The target is an anti-sigma factor antagonist from Streptomyces.

Target sequence: MTEETSWLGGTAPDWPGGRAQNCVRVSECAEPGAWVVKVEGALDMDSMDPFAQALMAAAHRMPRVVVDASGVIFADSMFLNLLLRVRPETHVVVAAPRPNLRRLLELTGVDRVLDVCETVSDALS

Starting nanobody (VHH), numbered sequentially rather than by an antibody scheme: EVQLAESGGGLVEPGGSLRLSCAASGRISSILAMGWGRQAPGKQRELVATILLLDITLYVDSVKGRFTISRDNAKNTVYLQMNSLKPEDTAVYYCNAISVSREDGPQESWGQGTQVTVSS

Folding the sequences together gives this model.
């Protein structure tokens, strides 16, 4: 990542976290007026694509998309950028973030522009 | 392990402009967001602006339309352009960086701060 966007232009030669992509699972469930996208695993540039495709498709179709984040064990800026990109198209709610993801949302200020709920049930009400 | 160095503060009249700079060094590869907070005397520090990857920017409402955050990737530097300054903008402005790793989770780094004073 980083280095590159090069965000500020730096890179490291090592990529120690690149092995997690095979552990990402995405599942979806229809609810009245909403679509729930559950994602599990470590989300980074190498593993993001299945979640990104599901989220973008749901955002085009539904007035509310709930991201069930209860299984997200790691996320980087690509996850946050994706959520922000779909925000104009649908009401995005992040549900049940684990402590590290919750802290990331708080530190970056993303929780001021996206709804974050403790549970999927709260996000659907 | 991330070091941040701010510059560009000063004294300015209401309606004036300043540009703050923040250069990052150290473990910059782990940075996922940079931004600016400010703290006036007797008040809590508040986030002012954040820039993420893909140039996505966030601002607090009180500065929208007046402040612009930007970055220069070649210099590992973010900028805060502050226009139409008001006495209420008087504060110490701090650069921050948010980094993340699988081992330590989210981490927050702050610079030493630069004073901005808007005299009425």
């Amino acid at each position: 990542m980083t280095e590159e966007t090069s965000w500020l232009g730096g890179t490291a030669p090592d990529w120690p976290g690149g092995r997690a992509q095979n552990c990402v699972r995405v599942s979806e469930c229809a609810e009245p007026g909403a679509w729930v996208v559950k994602v599990e695993g470590a989300l980074d540039m190498d593993s993001m694509d299945p979640f990104a495709q599901a989220l973008m498709a749901a955002a085009h179709r539904m007035p509310r998309v709930v991201v069930d984040a209860s299984g997200v064990i790691f996320a980087d800026s690509m996850f946050l950028n994706l959520l922000l990109r779909v925000r104009p198209e649908t009401h995005v709610v992040v549900a049940a973030p684990r402590p590290n993801l919750r802290r990331l949302l708080e530190l970056t200020g993303v929780d001021r522009v996206l709804d974050v709920c403790e549970t999927v049930s709260d996000a659907l009400s | 392990e991330v070091q941040l160095a701010e510059s560009g503060g000063g004294l300015v009249e209401p309606g004036g402009s300043l540009r703050l700079s923040c250069a990052a060094s150290g473990r910059i590869s782990s940075i996922l967001a940079m931004g600016w907070g400010r703290q006036a005397p007797g008040k809590q520090r508040e986030l002012v602006a954040t820039i993420l990857l893909l140039d996505i920017t966030l601002y607090v409402d009180s500065v929208k339309g007046r402040f612009t955050i930007s970055r220069d990737n070649a210099k590992n530097t973010v900028y805060l352009q502050m226009n139409s300054l008001k006495p209420e903008d008087t504060a110490v402005y701090y650069c921050n960086a948010i980094s993340v790793s699988r081992e330590d989770g989210p981490q927050e780094s702050w610079g030493q701060g630069t004073q901005v004073t808007v005299s009425s």

All structures and all gains or losses in binding described here are computed predictions, and none has been checked by measurement.

## Design 1: position 52

Tyrosine in place of the binder's Leu52, in CDR2, is predicted to diminish binding sharply. The leucine sits at the edge of contact with target residues Asn81, Leu84, Thr108 and Val110. With tyrosine, the model finds no reliable placement for the nanobody, so the new contacts cannot be described. The larger ring may be hard to accommodate among these residues. The starting sequence remains the parent sequence.

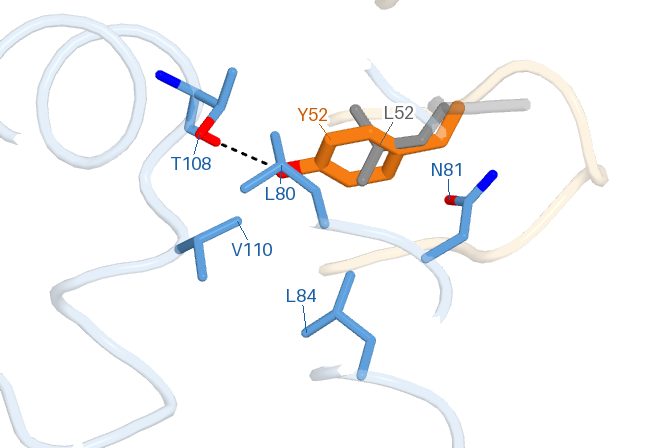
Tyrosine in place of Leu52, with the old side chain in gray, the new one in orange and target Leu80, Asn81, Leu84, Thr108 and Val110 in blue. Dashes in these pictures mark polar contacts in a single prediction; the text counts only contacts that most of the models share.

## Design 2: position 105

With asparagine in place of Gly105 in CDR3, predicted affinity is essentially unchanged. The glycine only grazes target Asn100, and the asparagine is similarly marginal against Asn100 and Arg103. As the nanobody repositions, its Leu54 gains contact with target Met78, while its Leu58 and Ile98 lose target Val113 and Thr108, respectively. These nonpolar gains and losses may offset one another. Gly105 stays.

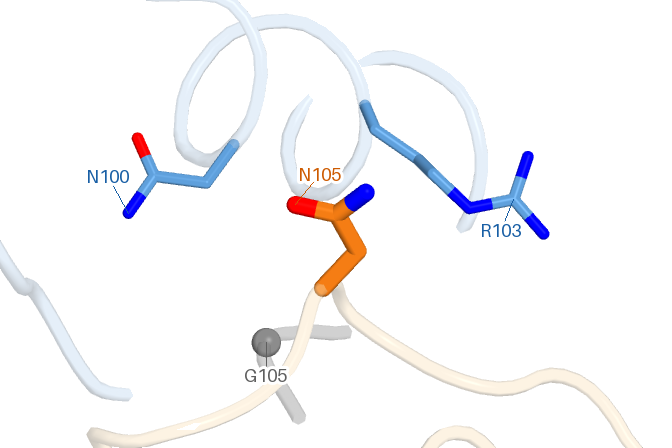
Asparagine in place of Gly105, shown with target Asn100 and Arg103.

## Design 3: position 58

Valine in place of Leu58 in CDR2 comes out level with the parent sequence in the prediction. Leucine rests against target Val110 and Val113, whereas the shorter valine only just reaches Gly109 and Val113. The looser fit has no evident cost, which suggests that close packing here contributes little. The change is not carried forward.

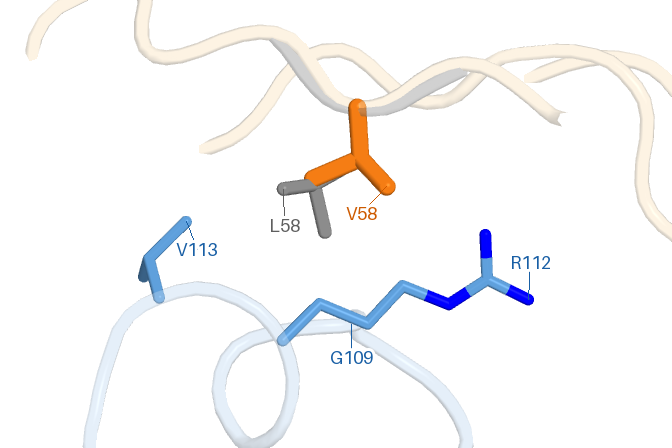
Valine in place of Leu58 near target Gly109, Arg112 and Val113, with the old binder superimposed on the new pose.

## Design 4: position 99

Threonine in place of Ser99 in CDR3 is predicted to boost binding. Neither residue makes a lasting contact with the target, so direct contacts do not explain the gain, although the nanobody settles in a different position. Threonine keeps the hydroxyl and adds a branch that favors an extended backbone, which might steady the neighboring binder residues Ile98 and Val100 against the target. This design becomes the parent sequence.

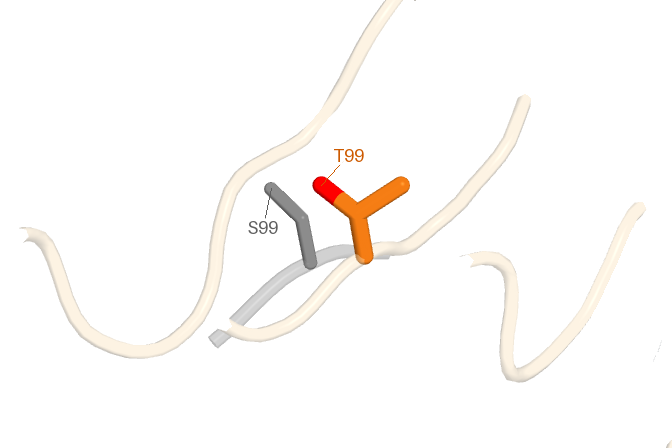
Threonine in place of Ser99, with no target residue near enough to be drawn.

## Design 5: position 58

Phenylalanine in place of Leu58 comes out behind in the prediction. In the current parent sequence, the leucine lies against target Gly109, Arg112 and Val113. The ring spreads across Leu84, Thr108, Gly109, Val110 and Val113, and the binding geometry changes.

Binder Thr50 gains a hydrogen bond to the backbone of target Thr108, and binder Leu52 and Ile56 meet target Asn81. Meanwhile, binder Ala33, Leu53 and Leu54 lose their packing with target Thr108, Asn81 and Arg85, respectively. Since the smaller valine is tolerated, the ring's bulk may force a less favorable arrangement despite its broader contact. Leu58 is retained.

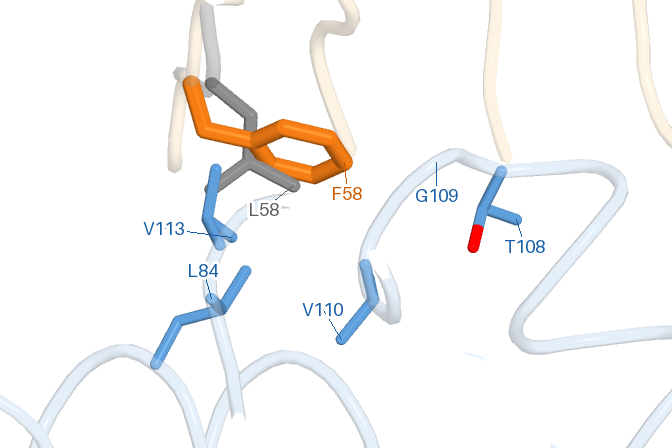
Phenylalanine in place of Leu58 among target Leu84, Thr108, Gly109, Val110 and Val113, with the old binder superimposed on the new pose.

## Design 6: position 32

With asparagine in place of Leu32 in CDR1, predicted affinity rises. Leucine makes only packing contacts, with target Ser77 and Leu104. Asparagine gives up Leu104 but stays against Ser77, forming hydrogen bonds that involve both the serine's hydroxyl and its backbone. An amide can donate and accept hydrogen bonds, so it plausibly suits this polar helix residue better than a hydrocarbon does.

The nanobody also moves. Its Thr50 now touches target Thr108 and hydrogen-bonds to that residue's backbone, and its Leu54 reaches target Met78. Binder Ala33 loses Thr108, and binder Leu53 loses its packing with Ser77 and Asn81. Some of the gain may come from this rearrangement. Asn32 joins Thr99 in the parent sequence.

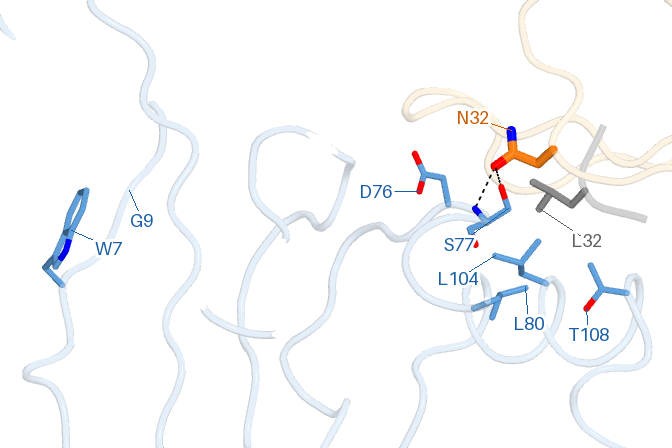
Asparagine in place of Leu32, shown with nearby target residues including Asp76, Ser77, Leu80, Leu104 and Thr108.

## Design 7: position 52

Asparagine in place of Leu52 is expected to reduce affinity greatly. The leucine now lies against target Thr108. Asparagine trades that contact for a hydrogen bond to target Asn81, and binder Thr50 also loses its packing with Thr108. The new bond apparently cannot make up for the lost nonpolar contact. Together with the tyrosine result, this suggests that the position needs both leucine's moderate size and its hydrophobic character. Leu52 is kept.

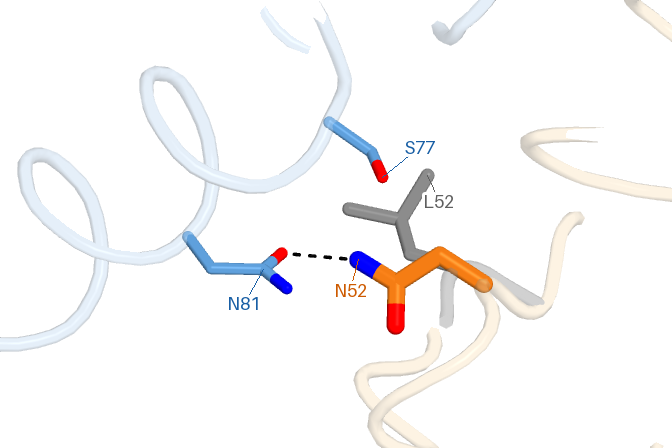
Asparagine in place of Leu52 near target Ser77 and Asn81, with the old binder superimposed on the new pose.

## Design 8: position 53

Aspartate in place of Leu53 in CDR2 leaves predicted binding about where it was. The leucine's link to the target is a hydrogen bond from its backbone to Asn81, while aspartate bonds to target Ser77 instead. Exchanging one polar link for another may be an even trade, and the hydrophobic side chain appears dispensable. The parent sequence is unchanged.

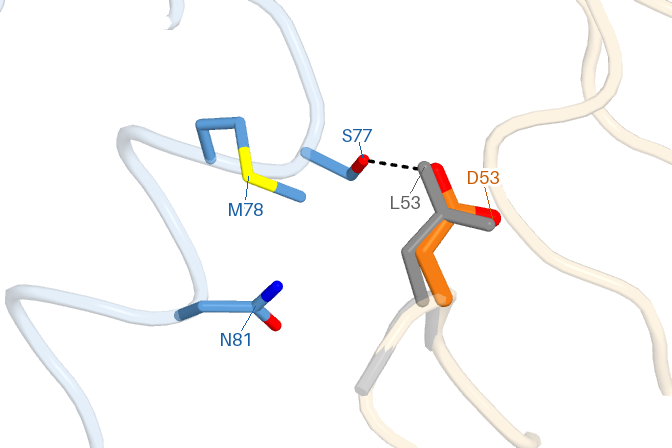
Aspartate in place of Leu53, shown with target Ser77, Met78 and Asn81.

## Design 9: position 56

Predicted affinity holds steady with aspartate in place of Ile56 in CDR2. Isoleucine contacts target Asn81 and Leu84, and aspartate keeps only Leu84. A charge beside a leucine would usually be costly if buried, so the position may remain partly exposed to water. Ile56 stays in the parent sequence.

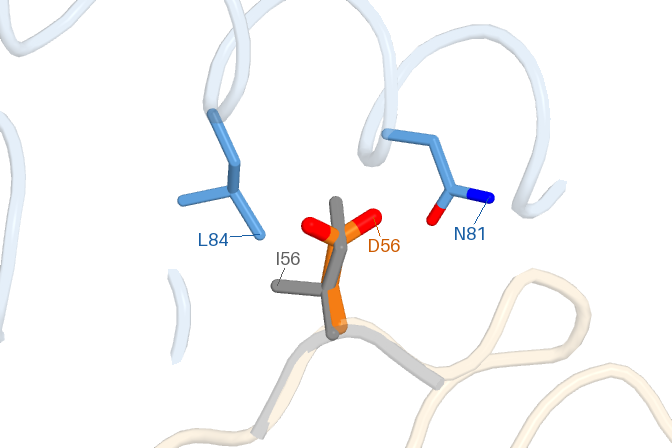
Aspartate in place of Ile56, shown with target Asn81 and Leu84.

## Design 10: positions 32, 58 and 106

This design combines histidine in place of Asn32, isoleucine in place of Leu58 and methionine in place of Pro106, and it comes out far behind in the prediction. Histidine keeps hydrogen bonds to the side chain and backbone of target Ser77 and adds contact with Asp76, but no longer bonds through its own backbone. Isoleucine holds target Val110 and gains Gly109, losing Leu84 and Val113. Binder Val60 picks up target Arg112.

In CDR3, methionine preserves proline's backbone hydrogen bond to target Arg103 and its packing with Arg103 and Leu104, while exchanging Asn100 for Leu107. With so much retained, the contacts do not readily explain the size of the loss. Removing proline's rigid ring could loosen the loop, but no single change can be blamed. None is carried forward.

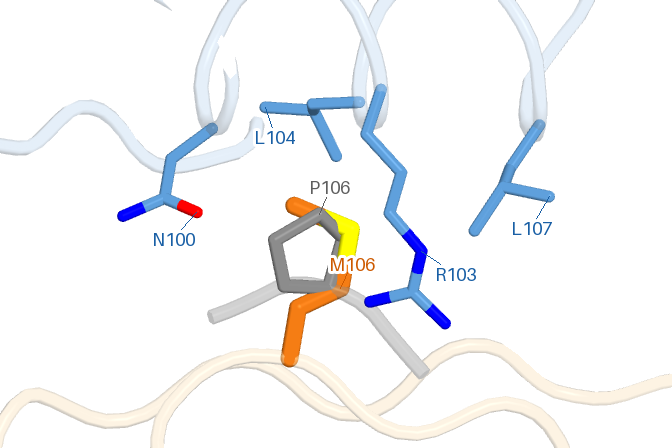
Methionine in place of Pro106, shown with target Asn100, Arg103, Leu104 and Leu107.

## Design 11: position 50

With histidine in place of Thr50 in CDR2, predicted affinity falls. Both residues lie against target Thr108 and hydrogen-bond to its backbone, so the contacts alone do not account for the difference. The larger imidazole ring may fit less comfortably or cost more to remove from water. Thr50 is retained.

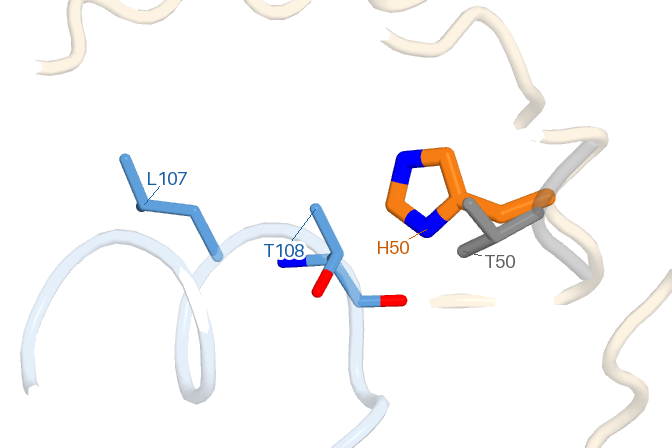
Histidine in place of Thr50, shown with target Leu107 and Thr108.

## Design 12: positions 29, 54 and 108

Phenylalanine in place of Ser29, glycine in place of Leu54 and glutamine in place of the binder's Glu108 together make no appreciable difference to predicted binding. Position 29, in CDR1, has no persistent target contact with either residue. In CDR2, glycine gives up leucine's packing with target Met78 and Asn81, keeping only a faint touch on Asn81. In CDR3, glutamine rests against target Leu107 as glutamate does. Neither the Leu54 side chain nor the charge at binder position 108 seems essential, although opposing effects could be hidden in the combination. The parent sequence stays as it is.

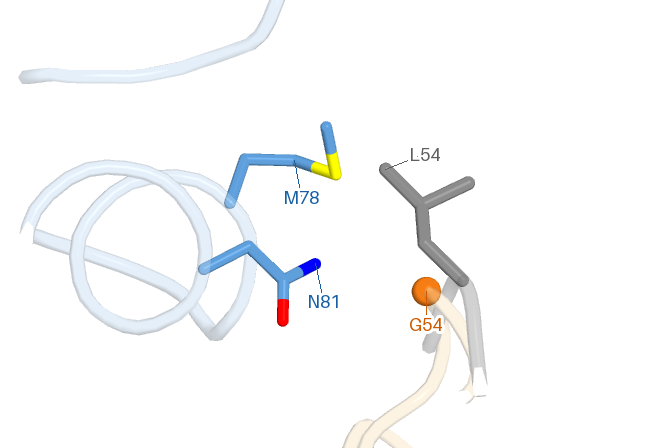
Glycine in place of Leu54, shown with target Met78 and Asn81.

## Design 13: positions 53, 54 and 98

Asparagine in place of Leu53, glycine in place of Leu54 and valine in place of Ile98 are together expected to enhance affinity. Both CDR2 positions lose contact. Asn53 lacks the earlier backbone hydrogen bond to target Asn81 and only brushes Ser77 and Asn81, while Gly54 leaves target Met78 and scarcely reaches Asn81. In CDR3, valine keeps isoleucine's contact with target Leu107 and adds Thr108.

The smaller valine may seat more closely against that helix, and asparagine and glycine both suit tight turns, which could relax CDR2. Gly54 also appears in the previous, neutral combination, but none of these changes is tested alone, so the gain belongs to the set. All three enter the parent sequence.

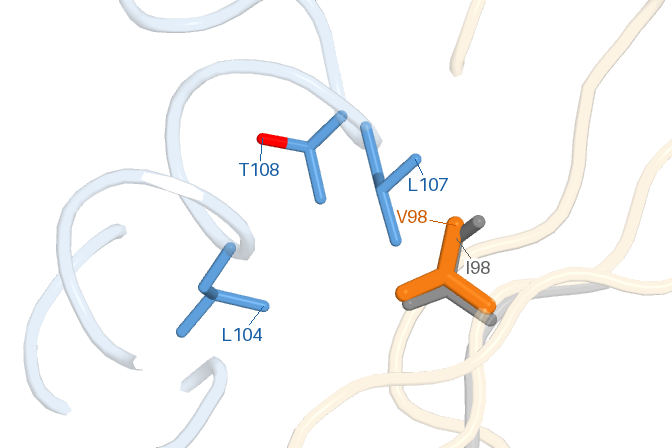
Valine in place of Ile98, shown with target Leu104, Leu107 and Thr108.

## Design 14: positions 32, 52 and 102

With isoleucine in place of Asn32, tyrosine in place of Leu52 and serine in place of Arg102, predicted affinity falls steeply. Isoleucine touches target Ser77 and Leu104 but forfeits the hydrogen bonds to Ser77. Tyrosine leaves target Asn81, contacts Leu84, Thr108 and Val110, and bonds to the Thr108 backbone. In CDR3, serine loses arginine's contact with target Phe74.

The nanobody is displaced, and its Asn53 gains a backbone hydrogen bond to target Asn81. Binder Thr50 loses its bond to the Thr108 backbone, and binder Leu58 and Val100 lose target Val110 and Phe74, respectively. Tyr52 is a likely contributor, given its large predicted penalty alone in design 1, but the other changes may share responsibility. None is kept.

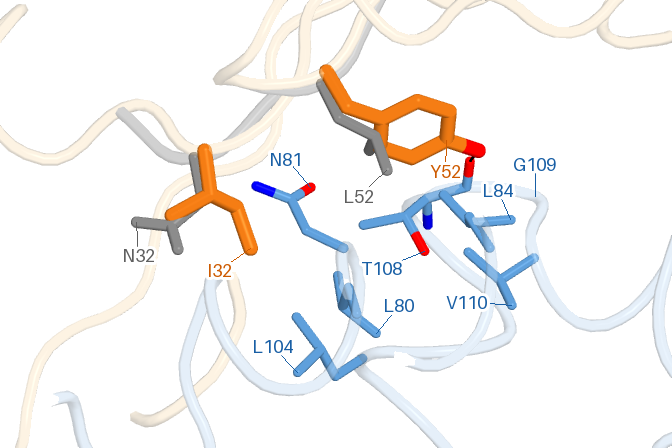
Tyrosine in place of Leu52 and isoleucine in place of Asn32, shown with target Leu80, Asn81, Leu84, Leu104, Thr108, Gly109 and Val110.

## Design 15: position 53

Aspartate in place of Asn53 comes out even with the parent sequence in the prediction. Both residues make only glancing contact with target Ser77 and Asn81. As in design 8, a negative charge here seems to bring neither benefit nor penalty. Asn53 stays.

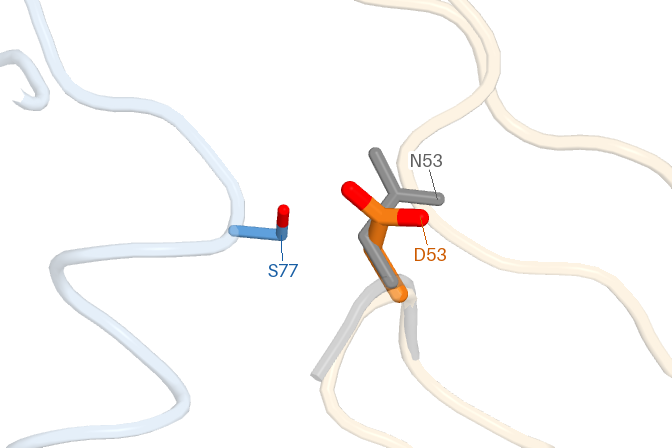
Aspartate in place of Asn53, shown with target Ser77.

## What the predictions favor

The best design overall is design 13, which carries Asn32, Asn53, Gly54, Val98 and Thr99. It comes out far ahead of the starting nanobody in the prediction, and its interface is modelled with confidence.

Final nanobody sequence: EVQLAESGGGLVEPGGSLRLSCAASGRISSINAMGWGRQAPGKQRELVATILNGDITLYVDSVKGRFTISRDNAKNTVYLQMNSLKPEDTAVYYCNAVTVSREDGPQESWGQGTQVTVSS

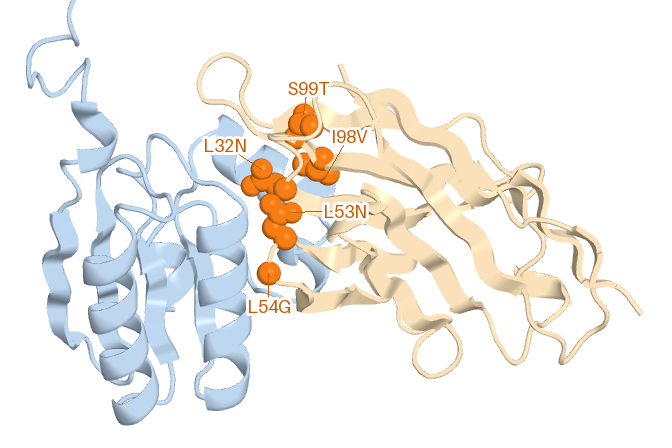
The final complex, with the target in pale blue, the binder in pale orange and the side chains that differ from the start as orange spheres.

The predictions favor compact side chains against a largely helical target surface, with hydrogen bonds at specific points. Binder position 32 does better with asparagine, which bonds to target Ser77, than with leucine. Around target Thr108, the favored residues are Thr50, which bonds to its backbone, and Leu52, which lies between it and Asn81. Binder Ile56 and Leu58 cover the patch formed by target Leu84, Val110 and Val113, although aspartate at 56 and valine at 58 are each tolerated.

In CDR3, Val98 meets target Leu107 and Thr108, and threonine is preferred to serine at 99 despite making no steady contact. Binder Pro106 lies against target Asn100, Arg103 and Leu104, and binder Glu108 against Leu107. Binder Val100 and Arg102 cover target Phe74, with the valine also reaching Asp76. These last positions are never varied alone, so their requirements are less certain. Binder positions 53 and 54 do not appear to need large hydrophobic side chains.

The predictions argue most strongly against tyrosine or asparagine at binder position 52, and also against histidine at 50 and phenylalanine at 58. On this surface, a larger side chain or a new hydrogen bond does not by itself raise predicted affinity, and the favored CDR2 keeps compact threonine and leucine residues around target Thr108.